Engineer: The binder covers a patch of strands and neighbouring loops on a phage tail protein.

The target sequence is: MKGLPQLNRRLVLEEPQRAGDGSGGFAESWVALGTLWAEVRPGAGRERAGEFATLSRVPYRITVRGAPEGAASRPRPEQRFREGARLFRILAVAERDAAAQYLICFAEEEVGA

The starting 66-residue minibinder is: MTSKELLQAINEVQFQTDLPDEEVKIVNKGVNRAALMPADSAEAKRILREVLEWLLRKKEKKERAR

Modelled complex:
């Protein structure tokens, strides 16, 4: 039985901005859309594939309150969460429950640079 | 407004307004209490409406304060 998630982490939802640099390349930047409170849990069942693994990524499941499609507060793939210096790239978003009161964002933390 | 619509409005105001942690805890407590009640019950809507009105006053005050 799923209980109420403990939305105790403050995350900033960010969206990538793709601006041309005038020569056919892209300059990448991120725009803060707003603040969400979330439950952040490490991903389960993760396996390493030896030297083939993406060593700089760590999976997370990030739960937030549901928002309707089109709402600025609804996380989408390609966006990311920021918690201070920590960054979580959103890979997929699913409804946690049939009534969509919560969403689970499957994300990976970007580590190293 | 339905409970769902009230929750959506609360979430949008909170998303746009960076409140201190203590005030967010108050919002979350009210929202969680309403979420444990039957959807669209008069009690749940009353709680959610009060939370929304409180948030809107905080947003206005913050926008004026500079």
């Amino acid at each position: 039985m799923k209980g109420l998630p403990q939305l105790n982490r403050r995350l900033v939802l960010e969206e990538p901005q793709r601006a041309g640099d005038g020569s056919g390349g892209f300059a990448e930047s991120w725009v803060a859309l707003g603040t969400l409170w979330a439950e952040v849990r490490p991903g389960a069942g993760r396996e390493r594939a030896g030297e083939f693994a993406t060593l700089s990524r760590v999976p997370y499941r990030i739960t937030v309150r549901g928002a309707p499609e089109g709402a600025a507060s609804r996380p989408r793939p390609e966006q990311r969460f920021r918690e201070g210096a920590r960054l979580f790239r959103i890979l997929a978003v699913a409804e946690r429950d049939a009534a969509a009161q919560y969403l689970i964002c499957f994300a990976e933390e970007e580590v190293g640079a | 407004m339905t409970s769902k619509e009230l929750l959506q409005a609360i979430n949008e105001v909170q998303f746009q307004t960076d409140l201190p942690d203590e005030e967010v805890k108050i919002v979350n407590k009210g929202v969680n209490r309403a979420a444990l009640m039957p959807a669209d019950s008069a009690e749940a809507k009353r709680i959610l409406r009060e939370v929304l009105e409180w948030l809107l006053r905080k947003k206005e005050k913050k926008e004026r304060a500079r």

Analyst: That surface mixes hydrophobic side chains with arginines, and the binder meets it with two helices and their connecting loop. Every structure and outcome here is a computed prediction, not a laboratory measurement.

Engineer: Take the binder swaps p.Gln8Trp and p.Ala35Leu. Gln8, in helix 1, rests on target Pro68, while Ala35, in helix 2, has no lasting contact.

Analyst: The pair is predicted to be advantageous, and this becomes the parent sequence for what follows. Trp8 lies against target Ala67 and Pro68, and Leu35 reaches target Tyr102. Added hydrophobic burial probably helps, though neither swap can claim the credit alone.

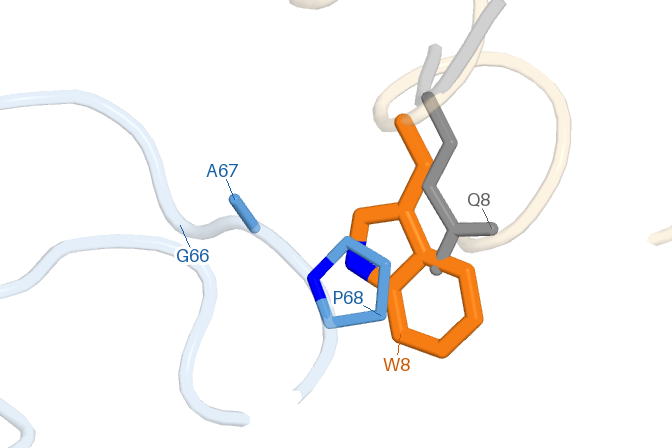
The p.Gln8Trp swap beside target Gly66, Ala67 and Pro68, with the old side chain gray, the new one orange and target residues blue. The close-ups each come from a single predicted structure, whose polar contacts are dashed; some don't hold up in repeat predictions, and the text doesn't count them.

Engineer: What about p.Pro20Gln? This loop proline only grazes target Arg10.

Analyst: It is expected to hurt badly, and no reliable bound arrangement emerges. So faint a contact cannot explain that; loop shape may be involved.

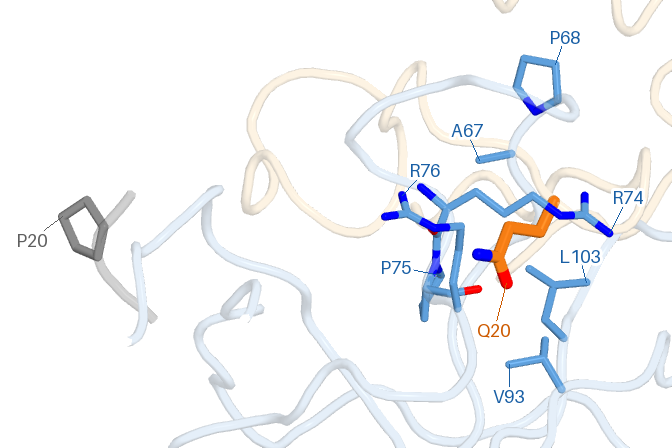
The p.Pro20Gln design overlaid on the parent's pose, with target residues including Ala67, Pro68 and Arg74.

Engineer: And p.Phe15Ser? Phe15, in helix 1, nestles among target Leu13, Leu33, Gly34, Thr35, Leu36, Ala72 and Ser73, and shares a backbone hydrogen bond with Thr35.

Analyst: That design is predicted to bind far worse and cannot be placed with confidence. Small, polar serine presumably leaves the pocket unfilled.

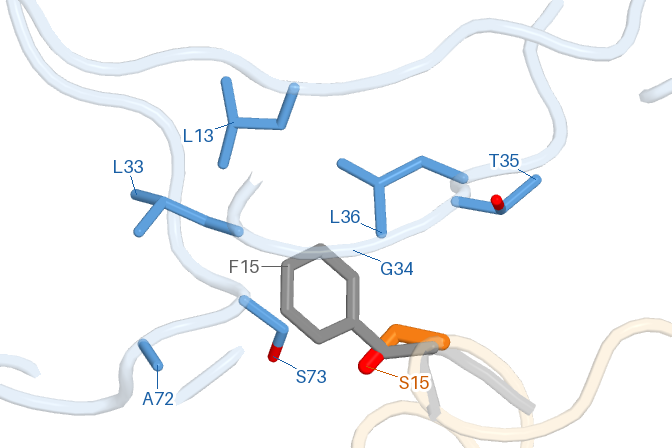
The p.Phe15Ser swap amid target residues including Leu13, Leu33 and Leu36.

Engineer: Suppose p.Phe15Gln goes into that pocket, alongside p.Leu19Trp in the loop, where Leu19's backbone hydrogen-bonds to target Arg10.

Analyst: The combination is predicted to be severely damaging, again without a dependable pose. Polar glutamine probably suits the leucine-lined pocket poorly, but the tryptophan may contribute.

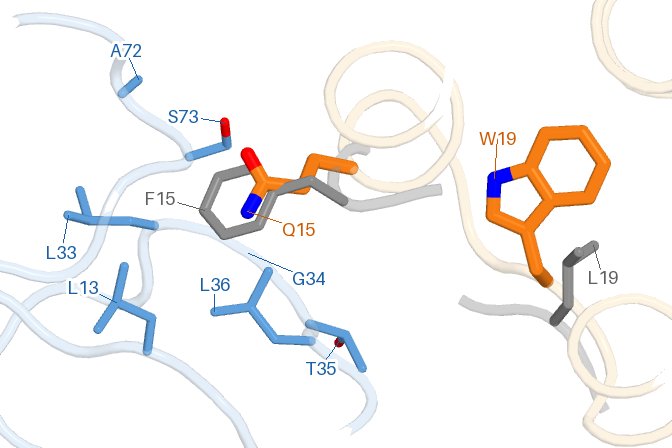
The p.Phe15Gln and p.Leu19Trp design, with target residues including Leu13, Leu33 and Thr35.

Engineer: How do p.Trp8Phe and p.Pro20Tyr fare? Trp8 covers target Ala67 and Pro68, and Pro20 brushes target Arg10.

Analyst: Predicted binding is much worse, and the binder's placement is uncertain. The earlier p.Pro20Gln result casts suspicion on position 20, without clearing the smaller ring at 8.

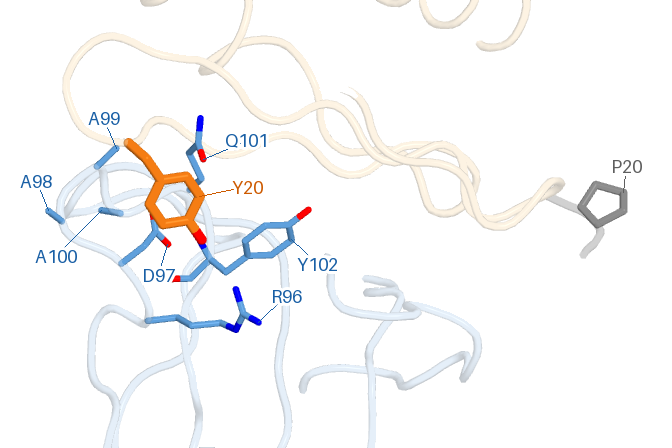
The p.Pro20Tyr swap overlaid on the parent's pose, with target Arg96 through Tyr102.

Engineer: Consider p.Glu12Lys and p.Leu19Lys. Glu12, in helix 1, hydrogen-bonds to target Ser73, and Leu19's backbone to target Arg10.

Analyst: They are expected to hurt greatly, leaving no convincing complex. Extra positive charge may be unwelcome on a surface bearing arginines.

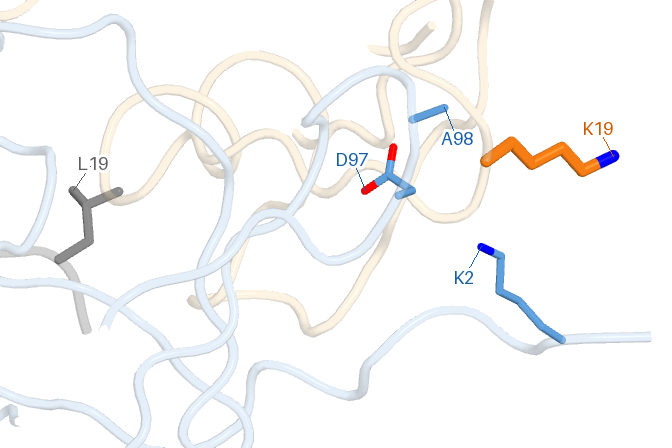
The p.Leu19Lys swap overlaid on the parent's pose, with target Lys2, Asp97 and Ala98.

Engineer: What of p.Leu7Glu with p.Phe15Tyr? Binder Leu7, in helix 1, skims target Gln101, and Phe15 fills its pocket.

Analyst: This design is predicted to bind worse. Glu7 still skims that glutamine. Tyr15 hydrogen-bonds to the backbone of target Leu33 and Gly34, but loses target Leu13, Ala72 and the backbone bond to Thr35. Accommodating the hydroxyl may unseat the ring.

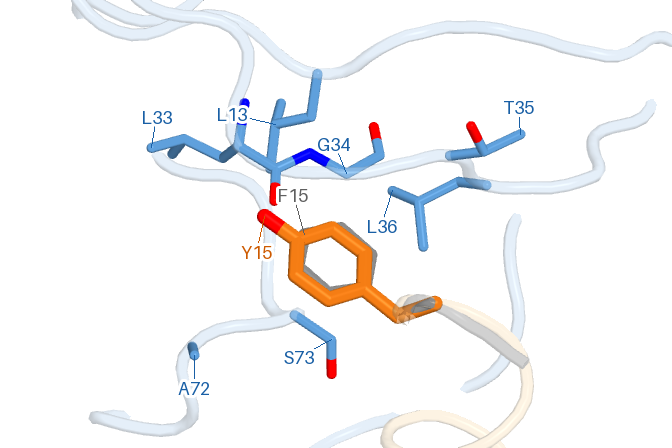
The p.Phe15Tyr swap, with target residues including Leu13, Leu33 and Gly34.

Engineer: And p.Asp21Pro? Asp21 begins helix 2, forming a salt bridge with target Arg10 and leaning on target Trp37.

Analyst: It is predicted to be highly advantageous and joins the parent sequence. Pro21 gives up the salt bridge but stays against the tryptophan. Proline often suits a helix's first turn, so it may steady the binder while offering a nonpolar ring.

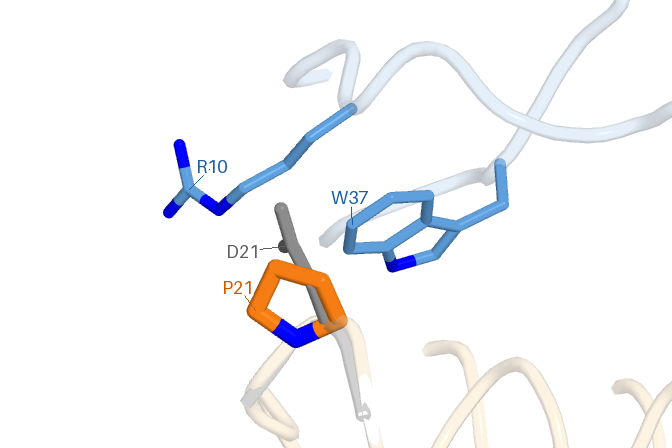
The p.Asp21Pro swap beside target Arg10 and Trp37.

Engineer: What does p.Gln14Asp do? Gln14, in helix 1, lightly touches target Thr35, Trp37 and Arg65.

Analyst: It is expected to hurt considerably. Asp14 loses touch with the arginine, while binder Asp18 gains contact with target Thr35. These small shifts explain little; aspartate's poor fit within helices may matter more.

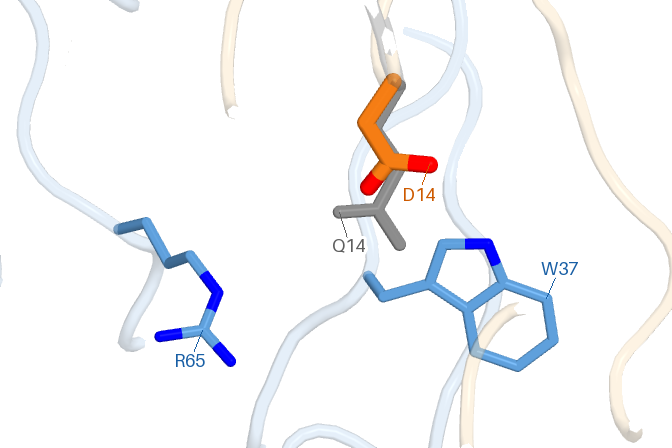
The p.Gln14Asp swap near target Trp37 and Arg65.

Engineer: Take p.Leu19Met and p.Asn28Gln. Leu19 now just brushes target Trp37. Asn28, in helix 2, hydrogen-bonds to target Arg65 and the backbone of target Leu7.

Analyst: Together they are predicted to be damaging. Gln28 keeps the leucine bond and packs there, but loses the arginine bond, and binder Asn11 loses its bond to target Gly66. The longer amide may fit less neatly, though methionine could share the blame.

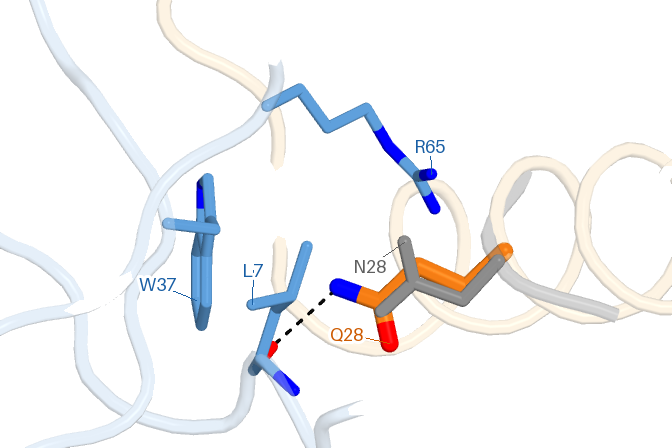
The p.Asn28Gln swap among target Leu7, Trp37 and Arg65.

Engineer: How about p.Trp8Ala with p.Asn28Phe? Trp8 sits on target Pro68, and Asn28 makes those same hydrogen bonds.

Analyst: The design is predicted to bind much worse. Ala8 still meets the proline, and Phe28 presses against target Leu7, Trp37 and Arg65. Binder Lys4, Leu35 and Leu36 lose contacts, suggesting that the binder shifts.

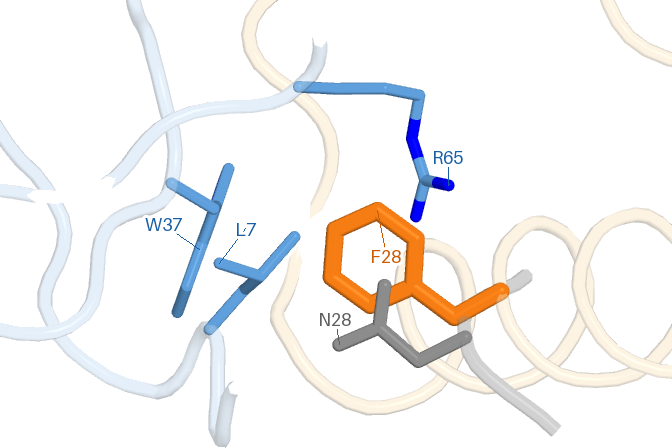
The p.Asn28Phe swap among target Leu7, Trp37 and Arg65.

Engineer: And p.Glu12Gly with p.Asp18Glu? Glu12 bonds to target Ser73, and Asp18, in the loop, forms a salt bridge with target Arg10.

Analyst: These are expected to hurt. Glu18 keeps the bridge, while Gly12 loses contact and binder Asn11 picks up the serine. Glycine may loosen the helix, but its effect is not isolated.

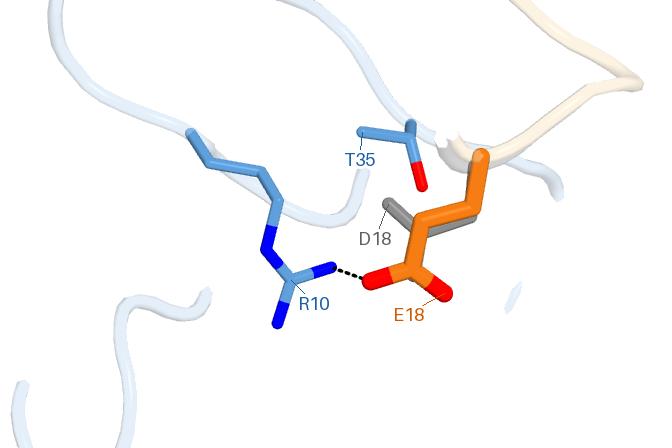
The p.Asp18Glu swap beside target Arg10 and Thr35.

Engineer: What if p.Asp18Thr and p.Asn28Met replace that bridging aspartate and the asparagine bonded to target Leu7 and Arg65?

Analyst: That is predicted to be very damaging. Thr18 only grazes target Arg10 and Thr35, and Met28 lies on target Trp37 and Arg65, which binder Pro21 and Val31 no longer pack against. The lost salt bridge and disturbed packing plausibly both count.

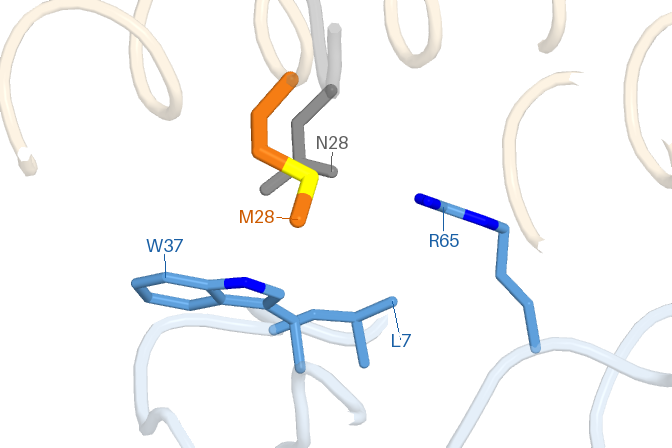
The p.Asn28Met swap among target Leu7, Trp37 and Arg65.

Engineer: What about p.Lys61Glu? Lys61, in helix 3, has no stable target contact.

Analyst: It is predicted to be tolerated, with essentially no change, and the parent sequence keeps lysine. Glu61 also stays clear of the target, probably too distant for its charge to matter.

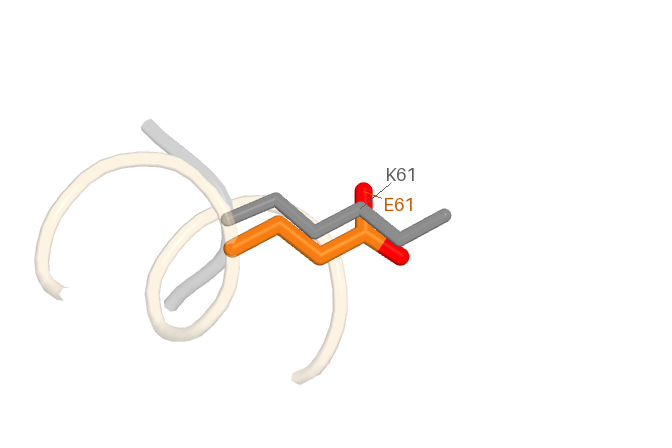
The p.Lys61Glu swap, with no target residue near enough to draw.

Engineer: How does p.Phe15Leu fare with p.Leu35Phe? Phe15 occupies the pocket around target Leu13, Leu33 and Leu36, and Leu35 rests on target Tyr102.

Analyst: This design is predicted to bind far worse. Leu15 keeps the backbone bond to target Thr35 but no longer packs against it or target Leu13. Phe35 covers target Gln101 and Tyr102, and hydrogen bonds along helix 1 rearrange. Leucine may be too short to fill the pocket, though the added bulk at 35 could also contribute.

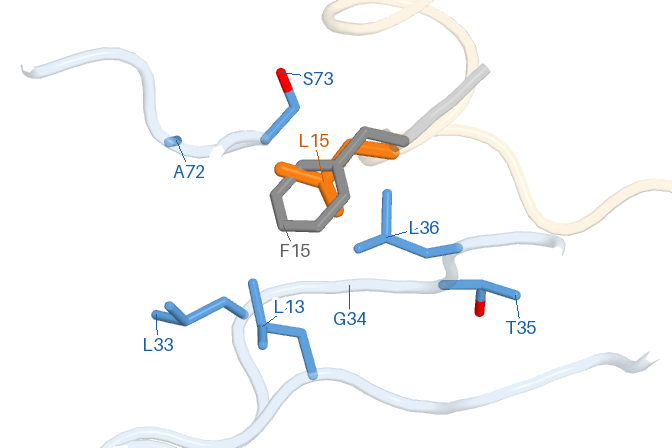
The p.Phe15Leu swap amid target residues including Leu13, Leu33, Thr35 and Leu36.

Engineer: Consider p.Asn11His and p.Asn28His. Asn11, in helix 1, rests on target Arg65 and bonds to target Gly66's backbone; Asn28 bonds to target Leu7 and Arg65.

Analyst: Predicted binding is about the same, so the parent sequence stands. His11 packs against target Arg65 and Ala67, and His28 against target Leu7 and Trp37. Packing by these compact rings may offset the lost hydrogen bonds.

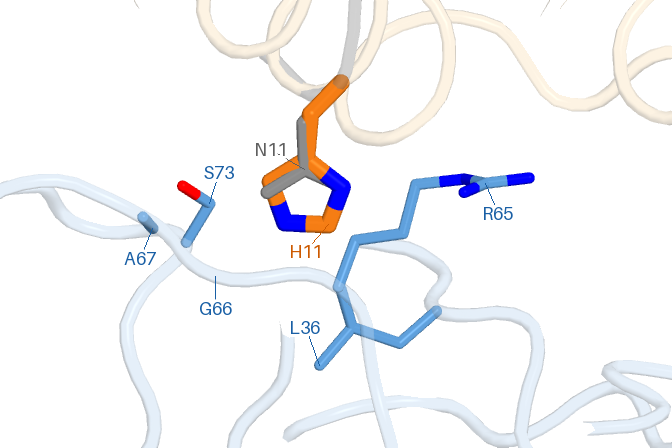
The p.Asn11His swap, with target residues including Arg65, Gly66 and Ala67.

Engineer: And p.Asn28Trp by itself, replacing the asparagine bonded to target Leu7 and Arg65?

Analyst: It is predicted to be damaging. Trp28 lies against target Leu7, Trp37 and Arg65 without either hydrogen bond. Binder Leu35 comes away from target Tyr102, and binder Leu36 from target Leu4. The same losses accompany Phe28, so a large ring here may lever helix 2 off the surface.

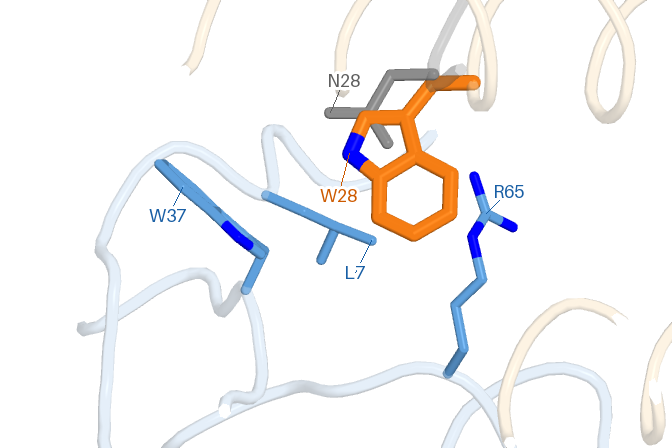
The p.Asn28Trp swap among target Leu7, Trp37 and Arg65.

Engineer: What about p.Leu19Phe with p.Pro20Thr in the loop? Leu19 brushes target Trp37, and Pro20 now has no lasting contact.

Analyst: The pair is expected to help, and both swaps enter the parent sequence. Phe19 and Thr20 merely graze target Trp37, and binder Asn11 loses its bond to target Gly66, so the contacts do not explain the gain. The two may shape the loop favourably together, in a way the designs with glutamine or tyrosine at 20 do not.

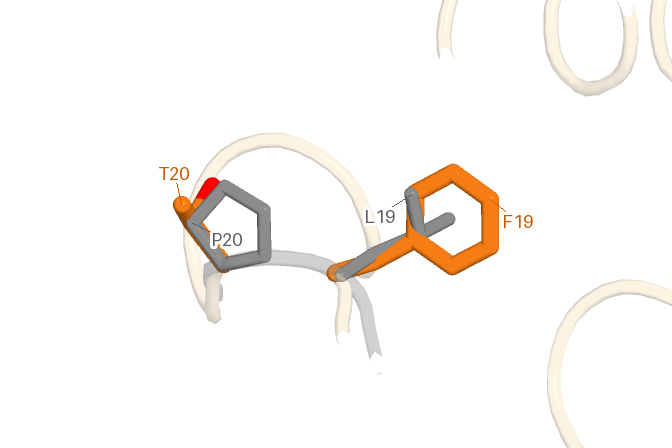
The p.Leu19Phe and p.Pro20Thr swaps, with no target residue near enough to draw.

Engineer: Take p.Gln14Gly and p.Asp18Gln. Gln14 skims target Thr35 and Trp37, and Asp18 bridges to target Arg10.

Analyst: The design is predicted to bind much worse. Gly14 skims only the threonine, Gln18 just grazes target Arg10 and Thr35, and binder Pro21 no longer packs against target Trp37. Losing the negative charge and loosening helix 1 may both be costly.

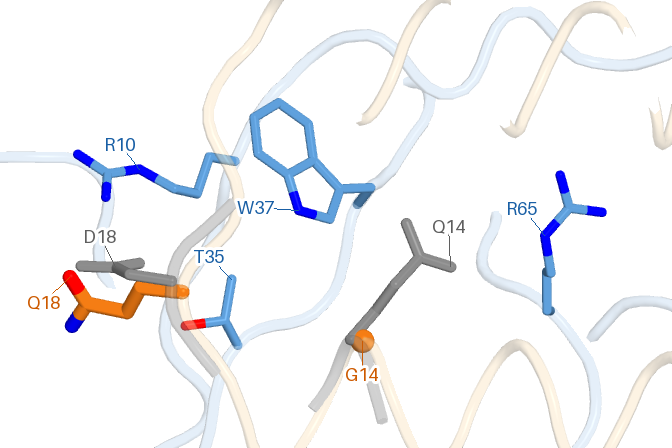
The p.Asp18Gln and p.Gln14Gly swaps near target Arg10, Thr35, Trp37 and Arg65.

Engineer: Which design ranks highest overall?

Analyst: The one carrying p.Gln8Trp, p.Leu19Phe, p.Pro20Thr, p.Asp21Pro and p.Ala35Leu. It is predicted to bind far better than the start, with a confidently modelled interface.

Its sequence is: MTSKELLWAINEVQFQTDFTPEEVKIVNKGVNRALLMPADSAEAKRILREVLEWLLRKKEKKERAR

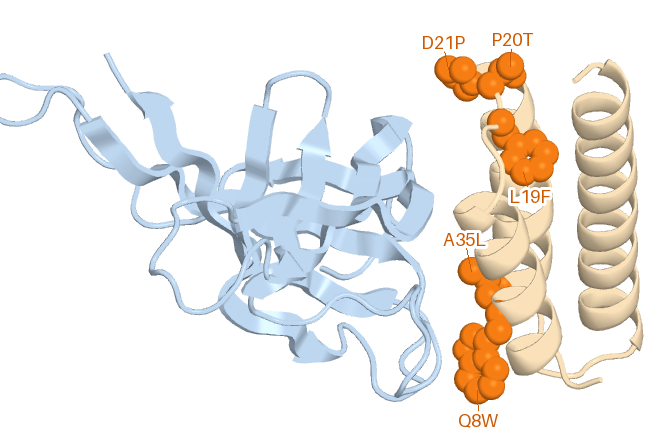
The whole final complex, with the target pale blue, the binder pale orange and side chains that differ from the start as orange spheres.

Engineer: So what does this target want from a binder?

Analyst: The predictions favor phenylalanine at binder position 15, filling the pocket around target Leu13, Leu33 and Leu36, and an acidic side chain at 18 to pair with target Arg10. They favor proline at 21, against target Trp37, and a compact polar residue at 28, where asparagine bonds to target Leu7 and Arg65. Binder Trp8 and Leu35 are expected to help as a pair, covering target Pro68 and Tyr102, and so are Phe19 and Thr20 in the loop.

The predictions argue against serine at 15, aspartate at 14, glutamine at 20 and tryptophan at 28. Paired swaps also suggest avoiding other replacements of Phe15, a neutral residue at 18, glycine within helix 1, and lysines at 12 and 19.